The target was an SRPBCC domain-containing protein from a Candidatus Bathyarchaeota archaeon. Its site combined a helical surface near the C-terminus with neighbouring loops, and the binder was an antibody Fv. All structures and binding outcomes described here were computed predictions, and none came from an experiment.

Target sequence: MTTMEFKLTLNAPIETVWHTWTDSKDITNWFSPEAYIDPRMGGPYELYFDPSNHDHQSTKGCKITEIKPRTSLGFQWRGPDMFNETMNDPAPITFVHITFEVDSEKTHITVHHGGWGKGEKWEEAKAWHIRAWEGVLAGLEKYLG

Starting Fv: VH: EVQLVQSGAEVKKPGASVKVSCKASGYDFLMDFAYWVRQAPGQGLEWIGEIFPVIEGANFNEKFKSRATLTVDTSTSTAYLELSSLRSEDTAVYYCARFYDGYYWGQGTLVTVSS VL: DIQMTQSPSSLSASVGDRVTITCKASQNIEKYLAWFQQKPGKAPKGLIRSASSLESGVPSRFSGSGSGTDFTLTISSLQPEDFATYYCQQLVRLPLTFGQGTKVEIK

A model of the two together, with the target as the first chain:
Amino acid sequence: MTTMEFKLTLNAPIETVWHTWTDSKDITNWFSPEAYIDPRMGGPYELYFDPSNHDHQSTKGCKITEIKPRTSLGFQWRGPDMFNETMNDPAPITFVHITFEVDSEKTHITVHHGGWGKGEKWEEAKAWHIRAWEGVLAGLEKYLG
Amino acid sequence: EVQLVQSGAEVKKPGASVKVSCKASGYDFLMDFAYWVRQAPGQGLEWIGEIFPVIEGANFNEKFKSRATLTVDTSTSTAYLELSSLRSEDTAVYYCARFYDGYYWGQGTLVTVSS
Amino acid sequence: DIQMTQSPSSLSASVGDRVTITCKASQNIEKYLAWFQQKPGKAPKGLIRSASSLESGVPSRFSGSGSGTDFTLTISSLQPEDFATYYCQQLVRLPLTFGQGTKVEIK
Repeated sequence: MTTMEFKLTLNAPIETVWHTWTDSKDITNWFSPEAYIDPRMGGPYELYFDPSNHDHQSTKGCKITEIKPRTSLGFQWRGPDMFNETMNDPAPITFVHITFEVDSEKTHITVHHGGWGKGEKWEEAKAWHIRAWEGVLAGLEKYLG
Repeated sequence: EVQLVQSGAEVKKPGASVKVSCKASGYDFLMDFAYWVRQAPGQGLEWIGEIFPVIEGANFNEKFKSRATLTVDTSTSTAYLELSSLRSEDTAVYYCARFYDGYYWGQGTLVTVSS
Repeated sequence: DIQMTQSPSSLSASVGDRVTITCKASQNIEKYLAWFQQKPGKAPKGLIRSASSLESGVPSRFSGSGSGTDFTLTISSLQPEDFATYYCQQLVRLPLTFGQGTKVEIK
């Protein structure tokens, strides 16, 4: 099994960083144009990359699989439609897990994205997501200053 | 058919700006990266940056970060590279590209910077 | 940044020769490596994705191998249309760096 890992030190307190990942309005400043998140075990973690159609280019149907306030957050993931036959069939296969740690006045996060299958189509999906995560997380750093 | 069609050649003076366009067709422009690469005469390929059209999130090679701007117009499926404060060493062919499910390159745009 | 180093920088070969080009990454990039061919005055053309998978329409005389940090492009029997410059690129970590290129010339 292969997993992605990204580590960041964010120039913000842990409550602020936690909020950027768990609040529907706040997450739209850096991750997706629209979102629906209910931050509880089994609650929706839905990011909508196409506001005109929530059934496409979205994590609709994904749920929170772990939530320990200011400590860890886990949720199911759906890839973009172009990876439907790998990542999304018959249901979301991959998952994201984030840990949050205080470092003085800053916050360290570690983002894991796991559950990747094997084969050329899966490698393409994984490569796409590596680049996407780097872009999204750079946006988070910018958002938090 | 995936196609990337770039704007025509440009001649600029040092200190000016240039804006190169890249019109995409044949794929989902919103959900795929638009890459920018350049090649100076007789030199290798150099990655400038990339943009995710859906969020307009851009990443840059640090060499260009202070002078390069990447934008998109999603209504026309067009990506743009703007490079400011041009110098003679910015003379190059500028390419746009996309790489999901196949490597597709625009035809290139020659930008010449001379006094 | 991940540095990509190609060897050799240039080579001369005859039609029919077996040609081998190497690319080394300064860090583990798994199989996230592409090979491109570029002829003078033309845009680059994709040859190999994911270290070893041929792009559509690429002749079977081209092959790629390797993983981690060491990668190889092989042309089993060089043809007149293969005289070009070849680049590797890692596609996993920003900035998406290229090798310096390998020019293949006719002897």

Numbering runs sequentially along each chain, without an antibody numbering scheme. In the starting model, the heavy chain covered target F49, W128, A132 and V136, the light chain lay along target E123 to E134, and both met at target R131. Each mutant was compared with the parent sequence, meaning the best design up to that point.

Under light-chain L94F, predicted affinity for the target went down. The leucine, in CDR-L3, had rested against target E134. The phenylalanine could not be placed reliably, so its contacts offered no explanation.

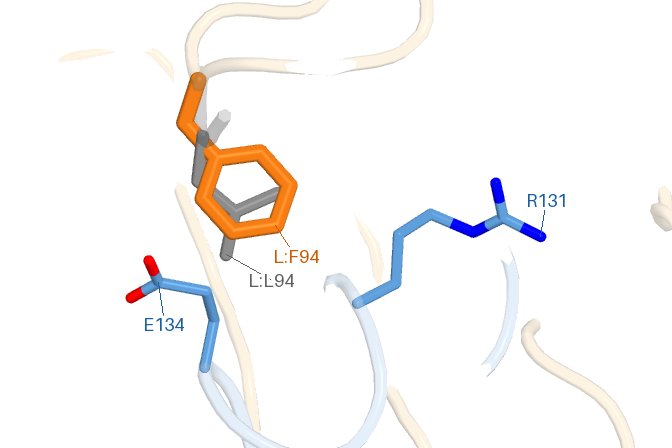
Light-chain L94F is shown near target R131 and E134, with the old side chain gray, the new one orange and target residues blue. In every panel, a dashed line is a polar contact in that particular model; a bond that most other predictions lack is treated as absent in the text.

Introduced into CDR-H2, heavy-chain I55M was a large improvement in predicted binding, and this mutant became the parent sequence. The isoleucine had touched target V136, whereas methionine lay against target N29, W30, S32 and P33, plausibly because its longer, flexible chain could follow that loop. Target R131 also exchanged a hydrogen bond with heavy-chain Y35 for a salt bridge with heavy-chain E50, which may have contributed.

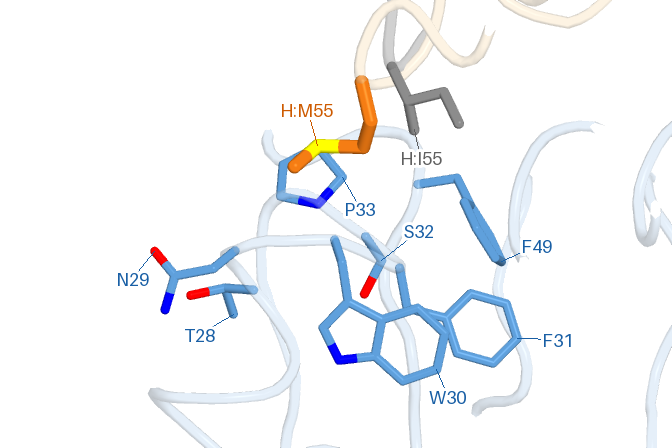
Heavy-chain I55M is shown with target T28 through P33 and F49.

Heavy-chain F52I was likely, relative to the parent sequence, detrimental to binding. The CDR-H2 phenylalanine had packed against target W128, while isoleucine met target A132 instead. Heavy-chain M55 also shifted from target W30, S32 and P33 toward F49 and V136. A new hydrogen bond from heavy-chain N59 to the backbone of target R131 apparently did not repay the lost aromatic and loop packing.

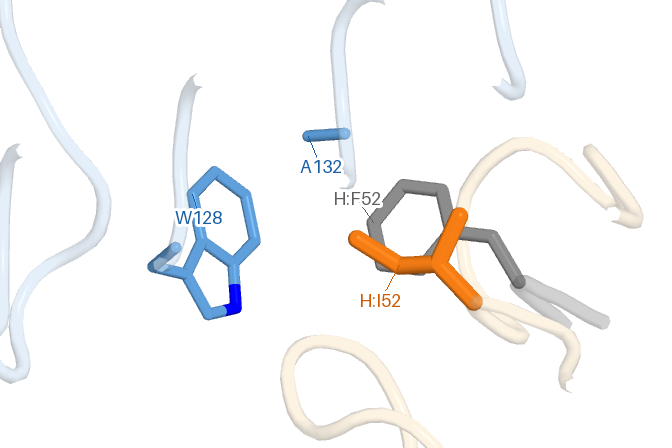
Heavy-chain F52I is shown with target W128 and A132.

Under light-chain L91E, computed affinity fell sharply. The backbone of this CDR-L3 leucine had formed a hydrogen bond with target R131, but the glutamate only grazed that arginine. Opposite charges did not yield a salt bridge here, and the carboxylate may have been partly stripped of water without gaining a partner.

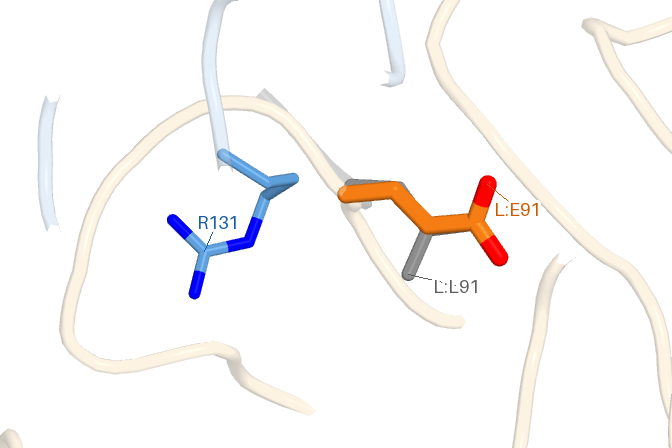
Light-chain L91E is shown beside target R131.

Introduced into the parent sequence, heavy-chain M55H was a major setback for predicted binding. Methionine had fitted against target N29, W30, S32 and P33, whereas the position of histidine remained uncertain. A rigid, polar ring may have suited this spot less well than an aliphatic chain.

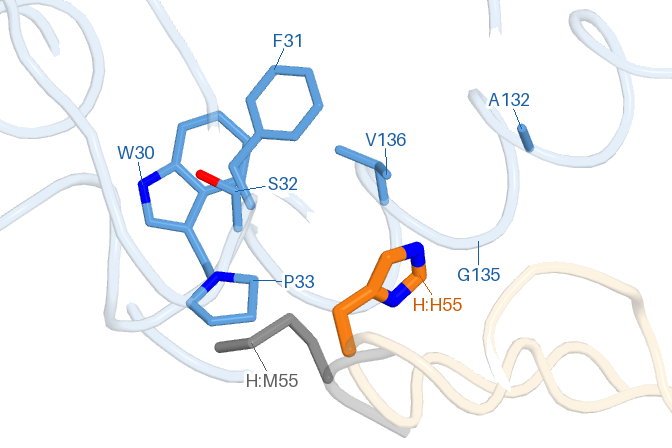
Heavy-chain M55H is shown with target W30 through P33, A132, G135 and V136.

Heavy-chain M31F was predicted to be detrimental to binding. The CDR-H1 methionine had contacted target F49 and Q57, and phenylalanine kept both while adding target D50. The contacts did not explain the loss, although they showed that touching more of the target need not help.

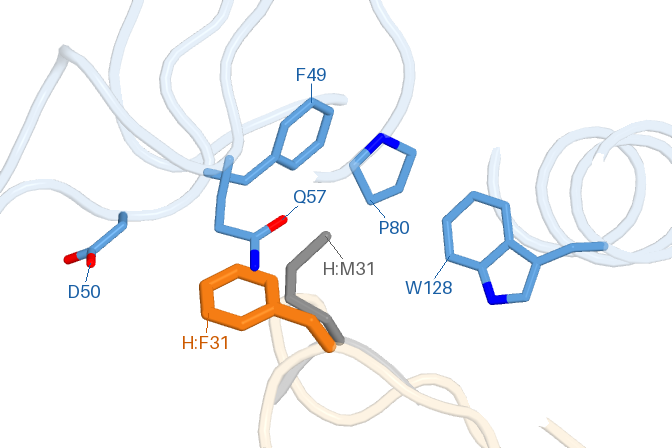
Heavy-chain M31F is shown among target F49, D50, Q57, P80 and W128.

With light-chain E30M, modelled affinity went down. Neither side chain at this CDR-L1 position made lasting contact with the target. However, target R131 lost its hydrogen bond to the light-chain L91 backbone and its packing against light-chain L96, suggesting an indirect effect on how the light chain sat.

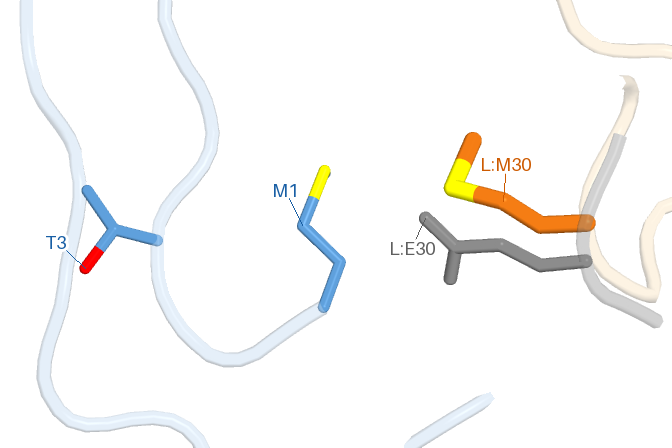
Light-chain E30M is shown with target M1 and T3.

Introduced into CDR-H2, heavy-chain N59L was roughly neutral for predicted binding and was not retained. Asparagine had leaned on target E134, and leucine extended that contact to target G135 and A138. Meanwhile, the hydrogen bond between the light-chain L91 backbone and target R131 disappeared, perhaps cancelling the benefit of the added packing.

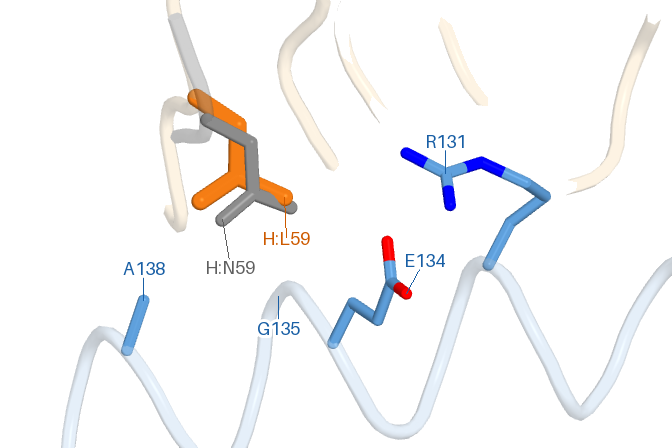
Heavy-chain N59L is shown with target R131, E134, G135 and A138.

Light-chain E30Q was expected to weaken binding relative to the parent sequence. Glutamate had no persistent partner on the target, and glutamine merely brushed target K126, while heavy-chain L30 gained contact with target D50. Since both glutamine and methionine fared worse than glutamate, its negative charge may have mattered at a distance.

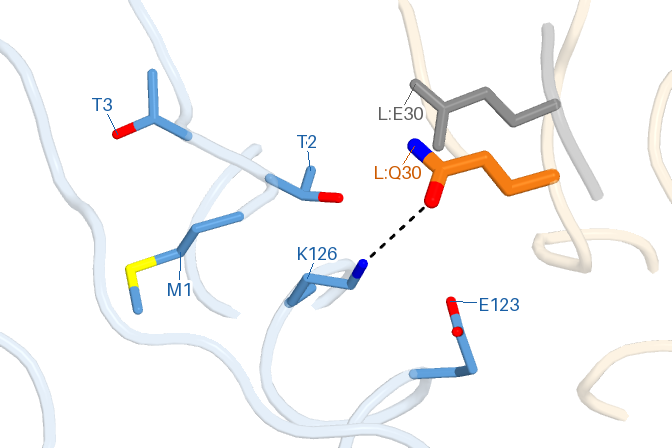
Light-chain E30Q is shown with target M1, T2, T3, E123 and K126.

Under light-chain Y32K, predicted affinity dropped steeply. The CDR-L1 tyrosine had hydrogen-bonded to target E123 and lain across target A127 and I130. Lysine made only glancing contact with target E123, and its slender, charged chain probably could not replace a broad ring on this nonpolar part of the helix.

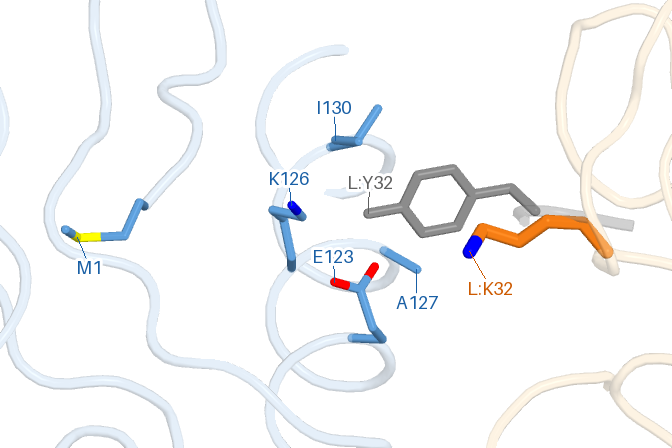
Light-chain Y32K is shown with target E123, K126, A127 and I130.

Introduced into this binder, heavy-chain N59E was a setback for computed binding. The asparagine's packing against target E134 gave way to marginal contacts with target A138 and K142. Repulsion from the acidic target E134 was a plausible cause, consistent with the tolerance of uncharged leucine at the same position.

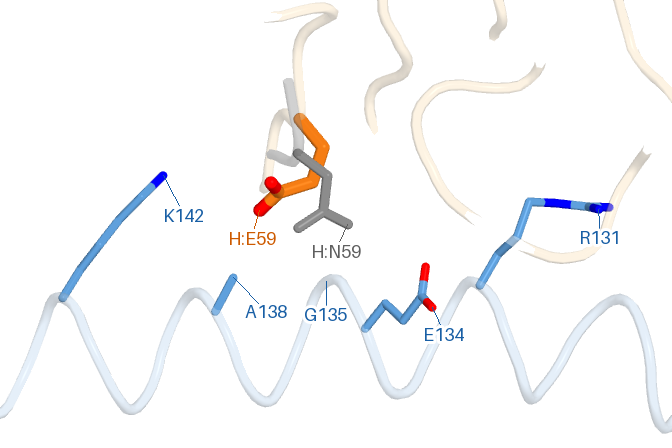
Heavy-chain N59E is shown with target R131, E134, G135, A138 and K142.

Heavy-chain M31N was likely, compared with the parent sequence, to impair binding. Asparagine kept the methionine's contact with target Q57 but lost target F49, although heavy-chain Y35 regained its hydrogen bond to target R131. Together with the phenylalanine mutant, this suggested that the position needed nonpolar reach combined with flexibility.

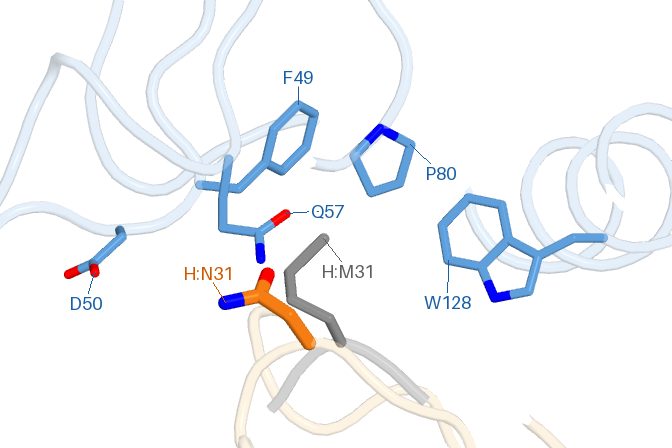
Heavy-chain M31N is shown among target F49, D50, Q57, P80 and W128.

Under heavy-chain F99Y, predicted affinity rose greatly, and the change joined heavy-chain I55M in the parent sequence. The CDR-H3 phenylalanine had made no consistent contact with the target, whereas tyrosine packed against target W128. Heavy-chain L30 and F52 gained contacts with target D50 and V136, respectively, while light-chain Y32 lost its hydrogen bond to target E123. The added hydroxyl may have helped seat the ring, though no hydrogen bond from it to the target appeared.

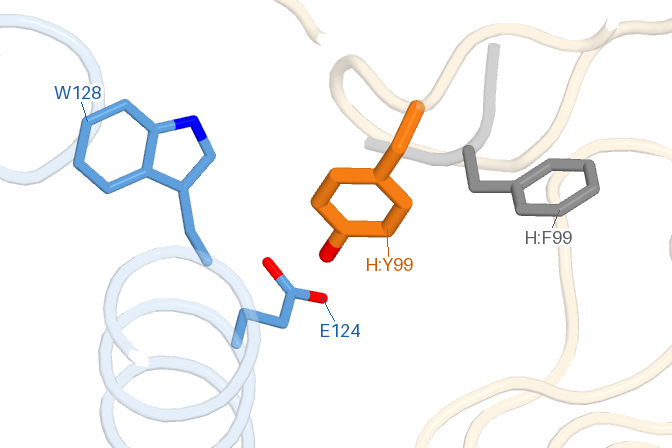
Heavy-chain F99Y is shown with target E124 and W128.

Introduced into this updated parent sequence, light-chain L94F was again a setback for predicted binding. This time phenylalanine settled against target R131 as well as the leucine's partner, target E134. Heavy-chain D28 gained a hydrogen bond to target Q57, and heavy-chain Y99 and Y100 gained packing against target R131 and F83, respectively. These additions left the decline unexplained.

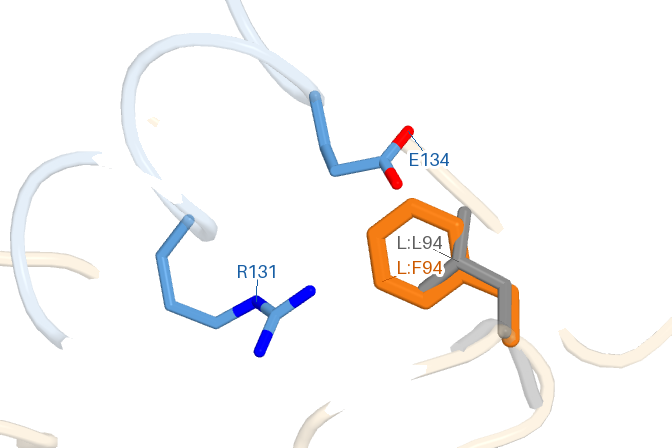
Light-chain L94F is shown beside target R131 and E134.

Heavy-chain M55V was predicted to benefit binding relative to the parent sequence, and it was kept. Methionine had spread along target N29 through P33. Valine retained target F31 and picked up target V136, while heavy-chain F52 gained target A132. The compact side chain may have let CDR-H2 sit closer to the helix. Size alone could not account for the series, since methionine had earlier far outperformed isoleucine, and valine was tested only alongside heavy-chain Y99.

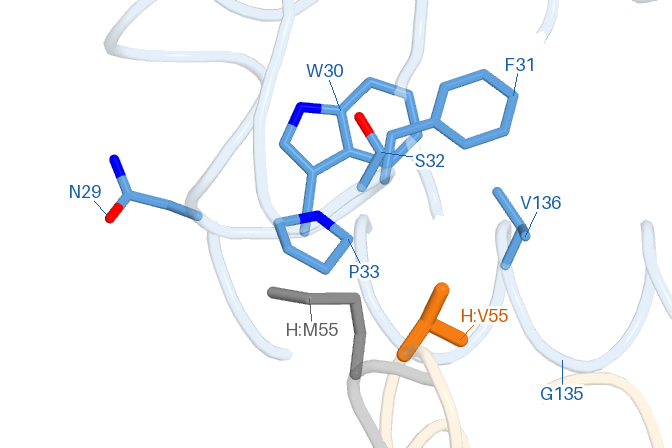
Heavy-chain M55V is shown with target N29 through P33, G135 and V136.

This mutant was the best design overall and was predicted to bind far better than the starting Fv. It differed from the start only by heavy-chain I55V and F99Y, and its interface was modelled with confidence.

Final Fv: VH: EVQLVQSGAEVKKPGASVKVSCKASGYDFLMDFAYWVRQAPGQGLEWIGEIFPVVEGANFNEKFKSRATLTVDTSTSTAYLELSSLRSEDTAVYYCARYYDGYYWGQGTLVTVSS VL: DIQMTQSPSSLSASVGDRVTITCKASQNIEKYLAWFQQKPGKAPKGLIRSASSLESGVPSRFSGSGSGTDFTLTISSLQPEDFATYYCQQLVRLPLTFGQGTKVEIK

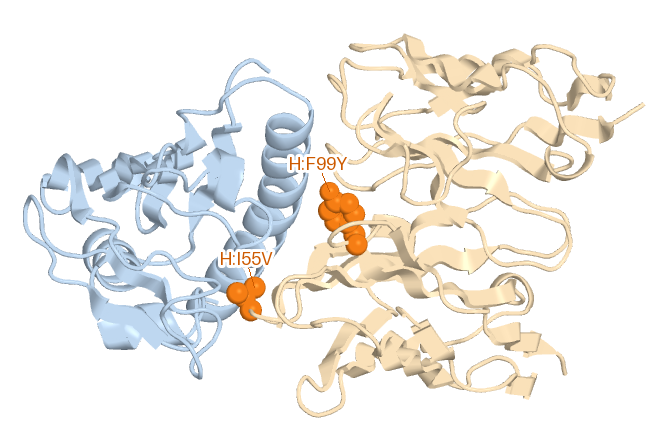
The whole final complex is shown with the target pale blue, the binder pale orange, and heavy-chain V55 and Y99 as orange spheres.

The predictions favored a binder built around target W128 and R131. The tryptophan was met by aromatic rings at heavy-chain F33, F52 and Y99 and by flexible heavy-chain M31, which also reached target F49 and Q57. The arginine was held by a salt bridge from heavy-chain E50, a backbone hydrogen bond from light-chain L91, and packing from heavy-chain F33 and Y35 and light-chain L96. Around this core, light-chain R49 paired with target E124, and the preferred choices were tyrosine at light-chain 32, leucine at light-chain 94, glutamate at light-chain 30, an uncharged residue at heavy-chain 59, and an aliphatic one at heavy-chain 55, where valine did best alongside heavy-chain Y99.

The predictions disfavored glutamate at light-chain 91 or heavy-chain 59, loss of the ring at light-chain 32 or heavy-chain 52, and a short polar residue at heavy-chain 31. The rings tried at heavy-chain 31 and 55 and light-chain 94 also fared worse, in some cases despite touching more of the target.